Designing an antibody Fv against an Ltp family lipoprotein

The target is an Ltp family lipoprotein from the Terrabacteria group, possibly just one domain of it. The site spans two helical stretches and their adjoining loops. Every structure and outcome here is computed, with no measured affinity behind it.

Target sequence: MRSQLVSFEKYSQEASDYAVDNAGIDYNKQALEKAKQYQDTLAMSPDAIRDQLVNFDKFTQEEADYAVANLK

Starting Fv: VH: EVQLQQSGAELVKPGASVKLSCTASGFTITDYVIHWVKQRPEQGLEWIGRINPRNGLTRYDPKFQGKATITADTSSNSAYLQVSSLTSEDTAVYYCARLSRDGTSLDYWGQGTSVTVSS VL: DIQMTQTTSSLSASLGDRVTISCRASQDIGGYVNWYQQKPDGTVKLLIYYANKLQSGVPSRFSGSGSGTDYSLTISNLEQEDVATYFCQQITLESDTFGGGTKLEIK

Modelled complex:
Amino acid sequence: MRSQLVSFEKYSQEASDYAVDNAGIDYNKQALEKAKQYQDTLAMSPDAIRDQLVNFDKFTQEEADYAVANLK
Amino acid sequence: EVQLQQSGAELVKPGASVKLSCTASGFTITDYVIHWVKQRPEQGLEWIGRINPRNGLTRYDPKFQGKATITADTSSNSAYLQVSSLTSEDTAVYYCARLSRDGTSLDYWGQGTSVTVSS
Amino acid sequence: DIQMTQTTSSLSASLGDRVTISCRASQDIGGYVNWYQQKPDGTVKLLIYYANKLQSGVPSRFSGSGSGTDYSLTISNLEQEDVATYFCQQITLESDTFGGGTKLEIK
């Protein structure tokens, strides 16, 4: 996920650096959206969701912690 | 004791529909996701789809889209699988199974319901 | 879609043997693989979840291992009651995929 985006943005180096930071590529938000999907479709507990985000989806621990902290 | 009790064997004609039931005891069905799995004679296990009875959300394997319909009734603590437009390829044993709370495995299975489609 | 491949469709072994059944995922699944036993009467039970965790009530002669794309189920000290078909499986948000199964017979 993350590495594919960075490779794609090599087309315009200056714009790609700015675009990543300012285009709203927010891995915390992406982790949260995925966490909501796990909760709604698989009825997973917050602890299980945190583990899945890191071990399967390859988010960082911080991104997974953010996502779980912001589940309703 | 956690159990999933499935309805009895069905002998049905091509072109008809069948509705199979899966009743939970020892747990409340709205706390878990229920999966349905098909097994044709001498074949492997084939995932059909799942339902979260709490919110009604379903997902199907594309192969079963339009063929299978999964529903739940919270008042009877049951999930259902309807298979429509039956052909000989629908002759199979159909299992329901419960998704674990950690979302990773099917920890309890029903006994299976045999459906035979014959002219 | 994630494919789960069990290349060995049937396997014959003797009582007391150590048997290993393999499963390969088409992509890294982070250890999220399960193993099920289907007895000849059709009864299906979970044996192993998350690659190597033993389900409650399952004899300790069953074990799981692996990481990334390659996983295996090992049965040590094979017993007659272990005659069954063994399936690996993974579950994602998008799909649920079983391996083709490995039928174990005792000669």
């Amino acid at each position: 996920m993350r590495s594919q985006l960075v490779s794609f943005e090599k087309y315009s180096q200056e714009a790609s650096d700015y675009a990543v930071d300012n285009a709203g590529i927010d891995y915390n938000k992406q982790a949260l959206e995925k966490a909501k999907q796990y909760q709604d479709t698989l009825a997973m507990s917050p602890d299980a969701i945190r583990d899945q985000l890191v071990n399967f989806d390859k988010f960082t621990q911080e991104e997974a912690d953010y996502a779980v902290a912001n589940l309703k | 004791e956690v159990q999933l009790q499935q309805s009895g064997a069905e002998l049905v004609k091509p072109g008809a529909s069948v509705k199979l039931s899966c009743t939970a005891s020892g747990f409340t069905i709205t706390d878990y996701v229920i999966h349905w799995v098909k097994q044709r004679p001498e074949q492997g296990l084939e995932w059909i789809g799942r339902i979260n009875p709490r919110n009604g959300l379903t997902r199907y394997d594309p192969k079963f889209q339009g063929k299978a319909t999964i529903t739940a009734d919270t008042s009877s603590n049951s999930a259902y699988l309807q298979v429509s437009s039956l052909t000989s390829e629908d002759t199979a044993v159909y299992y329901c199974a419960r998704l674990s709370r950690d979302g990773t495995s099917l920890d309890y299975w029903g006994q299976g319901t045999s459906v035979t489609v014959s002219s | 879609d994630i494919q789960m491949t069990q290349t060995t469709s049937s396997l014959s072994a003797s009582l007391g043997d150590r048997v290993t059944i393999s499963c390969r995922a088409s992509q890294d699944i982070g250890g999220y693989v399960n193993w099920y036993q289907q007895k000849p009467d059709g009864t299906v039970k979970l044996l192993i979840y998350y690659a190597n965790k033993l389900q409650s009530g399952v004899p300790s002669r069953f074990s799981g291992s692996g990481s990334g794309t390659d996983y295996s189920l090992t049965i040590s000290n094979l017993e007659q009651e272990d005659v069954a078909t063994y399936f690996c499986q993974q579950i994602t948000l998008e799909s649920d995929t079983f391996g083709g199964g490995t039928k174990l017979e005792i000669k």

Numbering runs sequentially along each chain. Binder residues are marked VH or VL, and unmarked residues belong to the target. Initially, VH Val33, Arg50 and Leu99 surround Leu42 together with VL Leu93. VH Asn52 and Asn55 hydrogen-bond to the Asp40 backbone, while VL Tyr32 lies against Gln52, Asn55 and Phe56. Each design is made from, and compared with, the best so far, called the incumbent.

1. With VH Val33Asp and VL Leu93Trp, is the binder predicted to hold the target any differently? Yes, far less well. VH Val33 in CDR-H1 rests on Leu42, and VL Leu93 in CDR-L3 lies against Lys34, Gln37, Tyr38 and Leu42. The new design has no reliable pose. A charge beside a hydrophobic side chain and an oversized ring are both plausible causes.

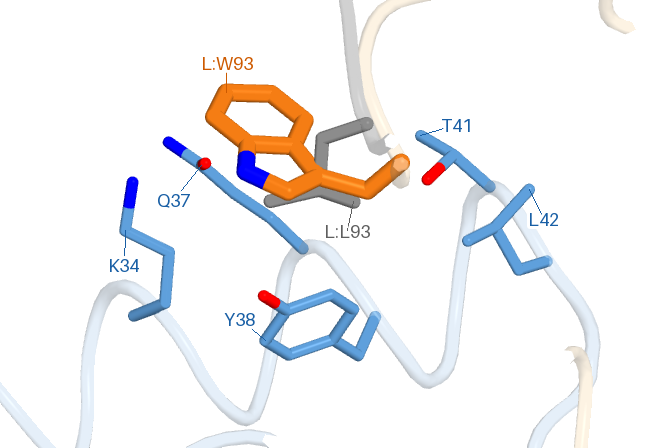
VL Leu93Trp overlaid on the earlier pose near Lys34, Gln37, Tyr38, Thr41 and Leu42, with the old side chain gray, the new one orange and target residues blue. Each close-up shows one of several predicted models, with close polar atoms joined by dashes; the text follows the consensus of the predictions, so the two can differ.

2. Should VH Val33Ala with VH Leu106Met bind worse than the incumbent? No, the prediction is about the same. The smaller VH Ala33 still reaches Leu42, and VH position 106 in CDR-H3 has no lasting target contact with either side chain. VH Asn52 adds packing against Asp40, but the incumbent stays.

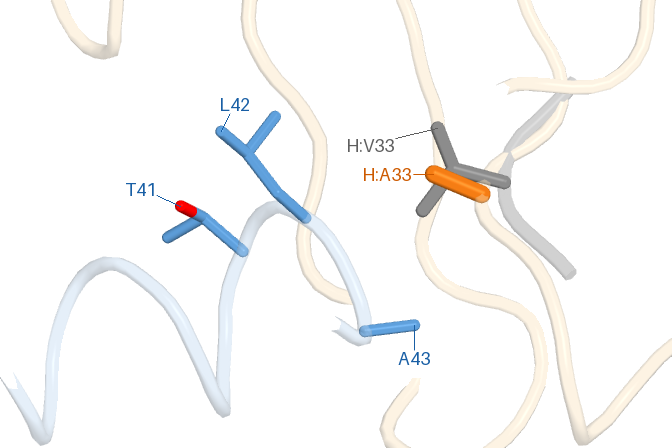
VH Val33Ala beside Thr41, Leu42 and Ala43.

3. Are VH Arg101Glu, VH Gly103Arg and VL Gly30Pro together deleterious to predicted binding? Yes, severely. In the incumbent, VH Arg101 hydrogen-bonds to the backbones of Ala43 and Ser45, VH Gly103 grazes Leu42 and Met44, and VL Gly30 grazes Asn55. No dependable pose emerges. Reversing a charge and replacing two flexible glycines could disturb both CDR-H3 and CDR-L1.

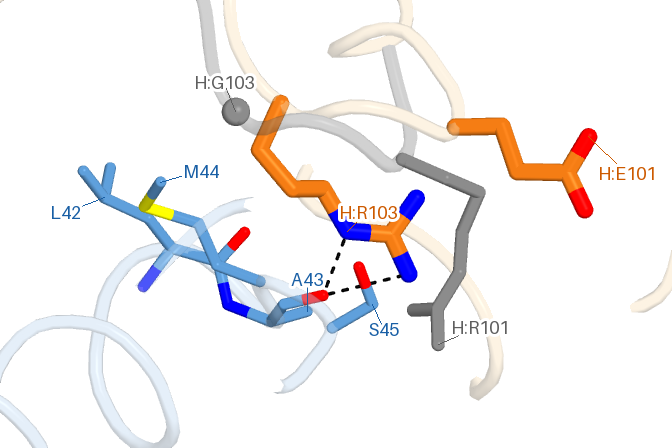
VH Gly103Arg and VH Arg101Glu beside Leu42, Ala43, Met44 and Ser45.

4. Does VH Arg101Asn with VL Asp96Val weaken predicted binding? No, it strengthens it, and this design becomes the incumbent. VH Asn101 gives up the arginine's hydrogen bonds and only brushes Ala43, Met44 and Ser45. VH Arg50 also loses its bond to the Thr41 backbone. VL position 96 in CDR-L3 stays clear of the target, so the contacts do not explain the gain.

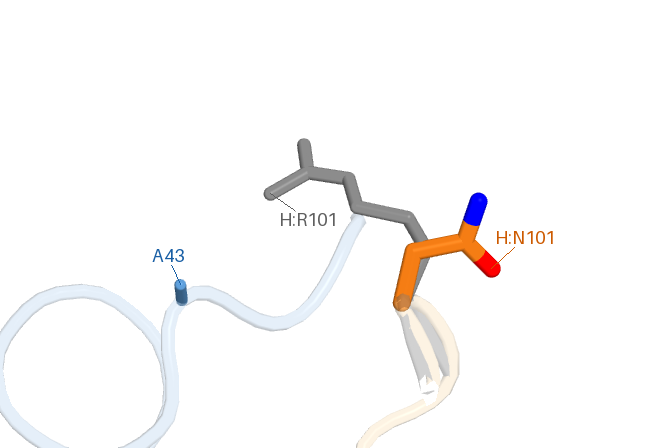
VH Arg101Asn beside Ala43.

5. Is VH Val33Phe with VH Arg50Val predicted to be better, worse or the same? Far worse, with no trustworthy pose. Both original residues lie against Leu42. Adding a ring in CDR-H1 while shortening a long side chain in CDR-H2 probably spoils the fit around that leucine.

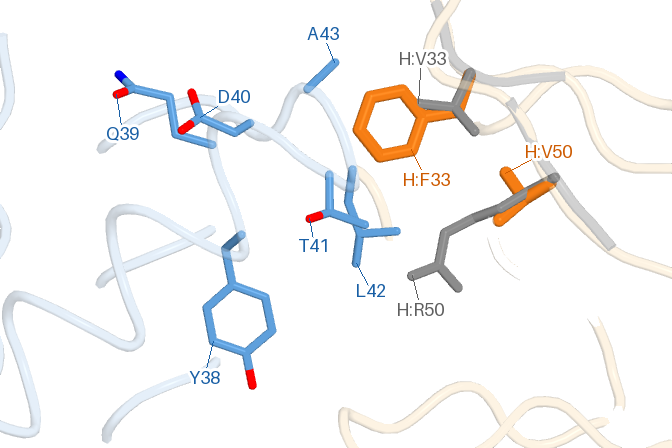
VH Val33Phe and VH Arg50Val overlaid on the earlier pose, near the stretch from Tyr38 to Ala43.

6. If we swap in VH Val33Ala alone, does the modelled hold change? Yes, it weakens. Alanine still meets Leu42, but with two fewer carbons it may fill the space less snugly. The same change looked harmless in design 2, so its effect seems to depend on the surrounding sequence.

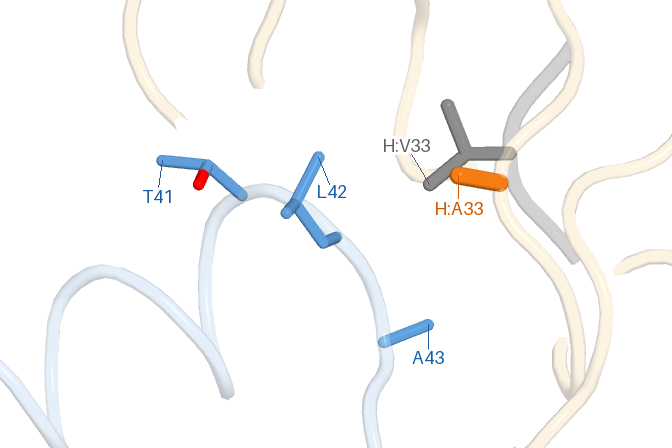
VH Val33Ala beside Thr41, Leu42 and Ala43.

7. Should VH Val33Ala, Ser100Ala and Asp102Ser bind worse than the incumbent? No, they are predicted to bind better, and all three carry forward. VH Ala33 stays on Leu42, VH position 100 remains out of steady contact, and VH Ser102 skims Ser45 and Ala48 where aspartate skimmed Met44 and Ala48. VH Arg50 regains its Thr41 bond, VH Asn101 bonds to Ser45, and VH Thr104 settles on Met44. Since VH Val33Ala alone did worse, the CDR-H3 changes probably help, perhaps by reseating that loop.

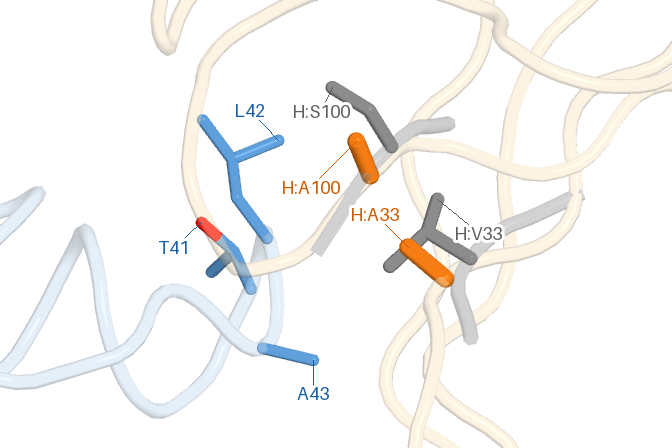
VH Val33Ala and VH Ser100Ala with Thr41, Leu42 and Ala43.

8. Is VH Tyr32Ala with VL Leu93Ile deleterious to predicted binding? Yes, strongly. VH position 32 in CDR-H1 only grazes Ala43 before and after. VL Ile93 trades Lys34 for Thr41, and VL Glu94 forms a salt bridge with Lys34. However, VH Asn101 loses a bond to Ser45, VH Thr104 leaves Met44, and VL Ile2 leaves Phe56. These scattered losses suggest a shifted fit, which either change could cause.

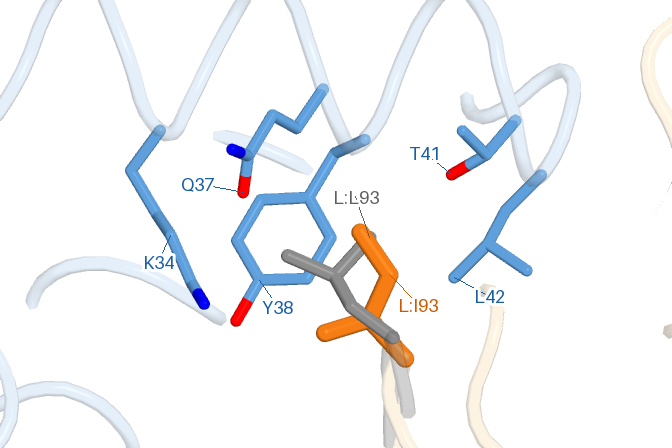
VL Leu93Ile beside Lys34, Gln37, Tyr38, Thr41 and Leu42.

9. Does VH Asn101Arg with VL Leu93Val weaken predicted binding? No, it looks unaffected, and the incumbent stays. VH Arg101 recovers its bond to the Ala43 backbone and lies against Ser45. The shorter VL Val93 keeps Gln37, Tyr38 and Leu42 but misses Lys34. Contacts with Met44 and Phe56 also go, as does a salt bridge from VL Asp28 to Lys58. Gains and losses may cancel.

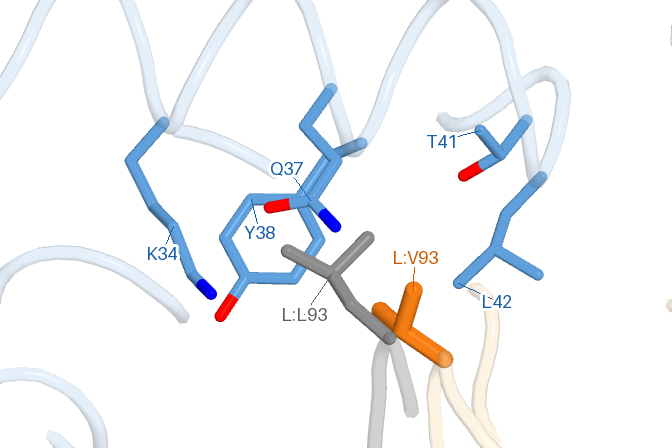
VL Leu93Val beside Lys34, Gln37, Tyr38, Thr41 and Leu42.

10. Is the combination of VH Asn55Lys, VL Asp28Glu and VL Leu93Tyr predicted to be better, worse or the same? Much worse. In CDR-H2, VH Lys55 replaces a bond to the Asp40 backbone with a salt bridge to its side chain. In CDR-L1, VL Glu28 loses the bridge to Lys58. VL Tyr93 gives up all of leucine's partners and meets only Thr41, suggesting that the ring fits poorly. New VH bonds to Gln39 and Ala43 do not compensate.

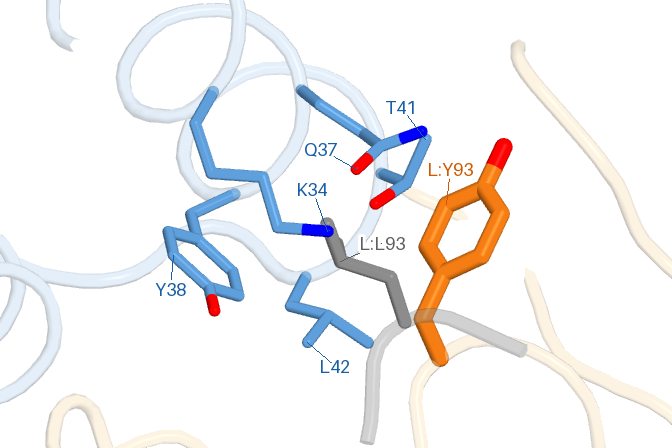
VL Leu93Tyr beside Lys34, Gln37, Tyr38, Thr41 and Leu42.

11. With VH Arg50Tyr, VH Asn101Val and VL Ile29Met, is the modelled hold any different? Not really, so the incumbent remains. VH Tyr50, like arginine, bonds to Thr41 and lies against Leu42. VL Met29 keeps isoleucine's contact with Phe56, although VL Ile2 loses its own. VH Val101 preserves both bonds to Ser45, which use the binder's backbone and so need no polar side chain.

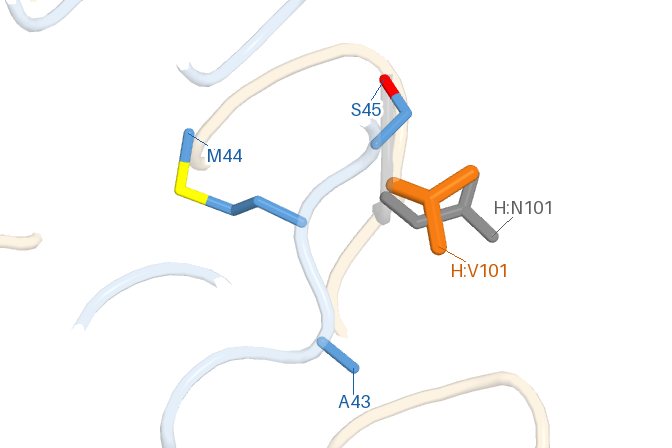
VH Asn101Val beside Ala43, Met44 and Ser45.

12. Should VL Gly30Ala bind worse than the incumbent? No, it is predicted to bind better and takes over. Glycine only brushed Asn55, whereas alanine also lightly touches Phe56 and Lys58. The gain comes despite losing the VL Asp28 bridge to Lys58 and the VL Tyr50 bond to Asn55. The added methyl may fill a small gap or steady CDR-L1.

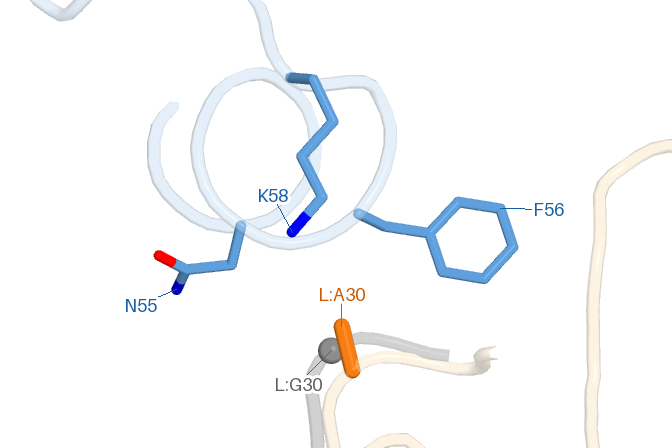
VL Gly30Ala beside Asn55, Phe56 and Lys58.

13. Is VL Leu93Pro deleterious to predicted binding? Yes. Proline keeps Gln37, Tyr38 and Leu42 but loses Lys34, and its ring may constrain CDR-L3 unfavorably. VL Glu94 gains a salt bridge to Lys34 and a hydrogen bond to Gln37, yet these do not offset the loss.

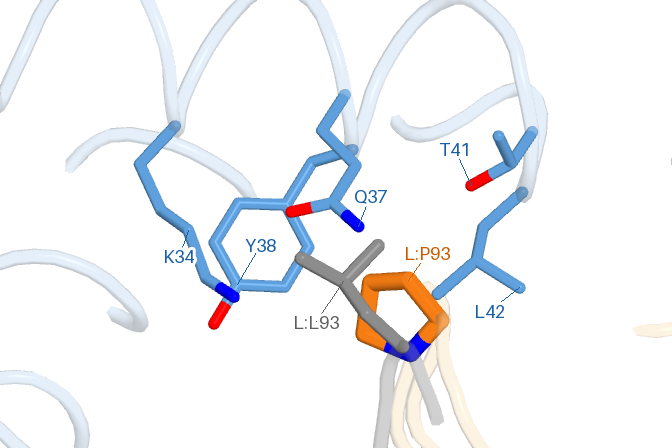
VL Leu93Pro beside Lys34, Gln37, Tyr38, Thr41 and Leu42.

14. Does VL Leu93Thr weaken predicted binding? Yes, greatly. Threonine hydrogen-bonds to Lys34 and keeps Tyr38 and Leu42, but no longer packs against Lys34 or Gln37. The VL Glu94 salt bridge appears again. Valine has a similar shape and was tolerated alongside another change, which suggests that this spot prefers a nonpolar surface.

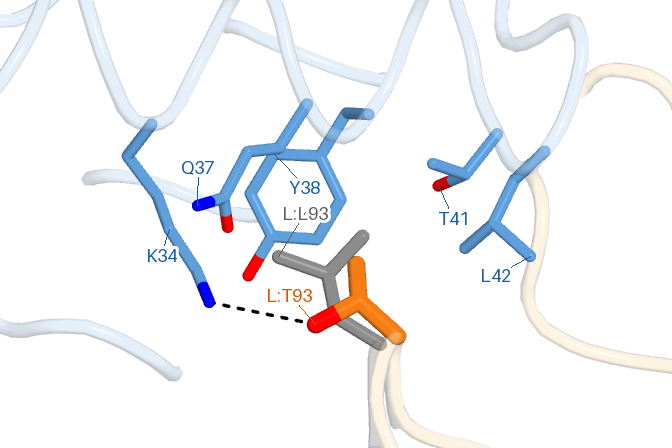
VL Leu93Thr beside Lys34, Gln37, Tyr38, Thr41 and Leu42.

15. Are VH Ala33Val, Leu99Asn and Asn101Arg together predicted to be better, worse or the same? Better, and all three are kept. VH Val33 restores bulk against Leu42, while VH Asn99 in CDR-H3 only grazes the residue that leucine packed against. VH Arg101 adds the Ala43 bond and keeps both bonds to Ser45. VL Ile91 takes over from VL Leu93 on Leu42, VH Leu57 reaches Thr41, and VL Tyr50 regains Asn55. No single change can be credited.

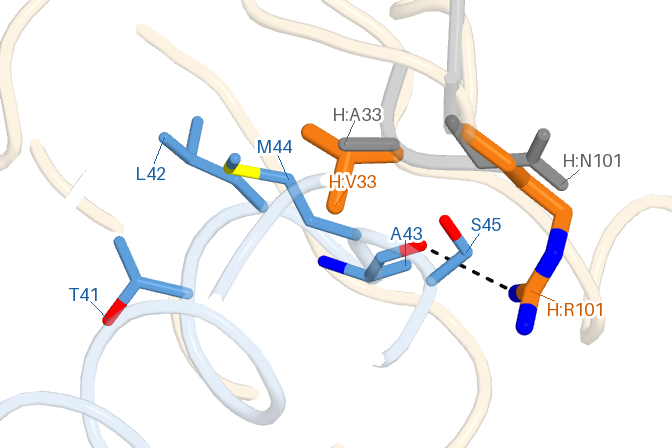
VH Asn101Arg and VH Ala33Val beside Thr41, Leu42, Ala43, Met44 and Ser45.

Design 15 is the best overall, with a confidently modelled interface and far better predicted binding than the start. Its net changes are VH Leu99Asn, Ser100Ala and Asp102Ser, plus VL Gly30Ala and Asp96Val.

Final Fv: VH: EVQLQQSGAELVKPGASVKLSCTASGFTITDYVIHWVKQRPEQGLEWIGRINPRNGLTRYDPKFQGKATITADTSSNSAYLQVSSLTSEDTAVYYCARNARSGTSLDYWGQGTSVTVSS VL: DIQMTQTTSSLSASLGDRVTISCRASQDIAGYVNWYQQKPDGTVKLLIYYANKLQSGVPSRFSGSGSGTDYSLTISNLEQEDVATYFCQQITLESVTFGGGTKLEIK

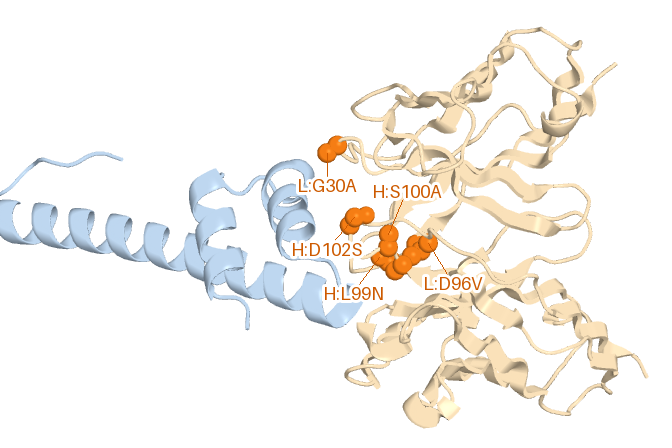
The final complex, with the target pale blue, the binder pale orange and side chains that differ from the start shown as orange spheres.

The predictions favor a close, largely nonpolar fit around Leu42, made by VH Val33, VL Ile91 and a long or aromatic side chain at VH position 50. They favor leucine at VL position 93, against Gln37, Tyr38 and Thr41. Near Phe56, they favor a small alanine at VL position 30, alongside the retained VL Tyr32 and Thr92.

The best model's hydrogen bonds go largely to target backbone: VH Asn52 and Asn55 to Asp40, VH Arg101 to Ala43 and Ser45, and VL Tyr32 to Asp51. VH position 101 also accepts asparagine or valine, and VH Thr104 nearby covers Met44.

The predictions disfavor proline or threonine at VL position 93. On the weaker evidence of combined changes, they also disfavor isoleucine or aromatic rings there, and aspartate or phenylalanine at VH position 33. New salt bridges to Lys34 or Asp40 appear only in designs that fare worse, so they look like poor substitutes for good packing.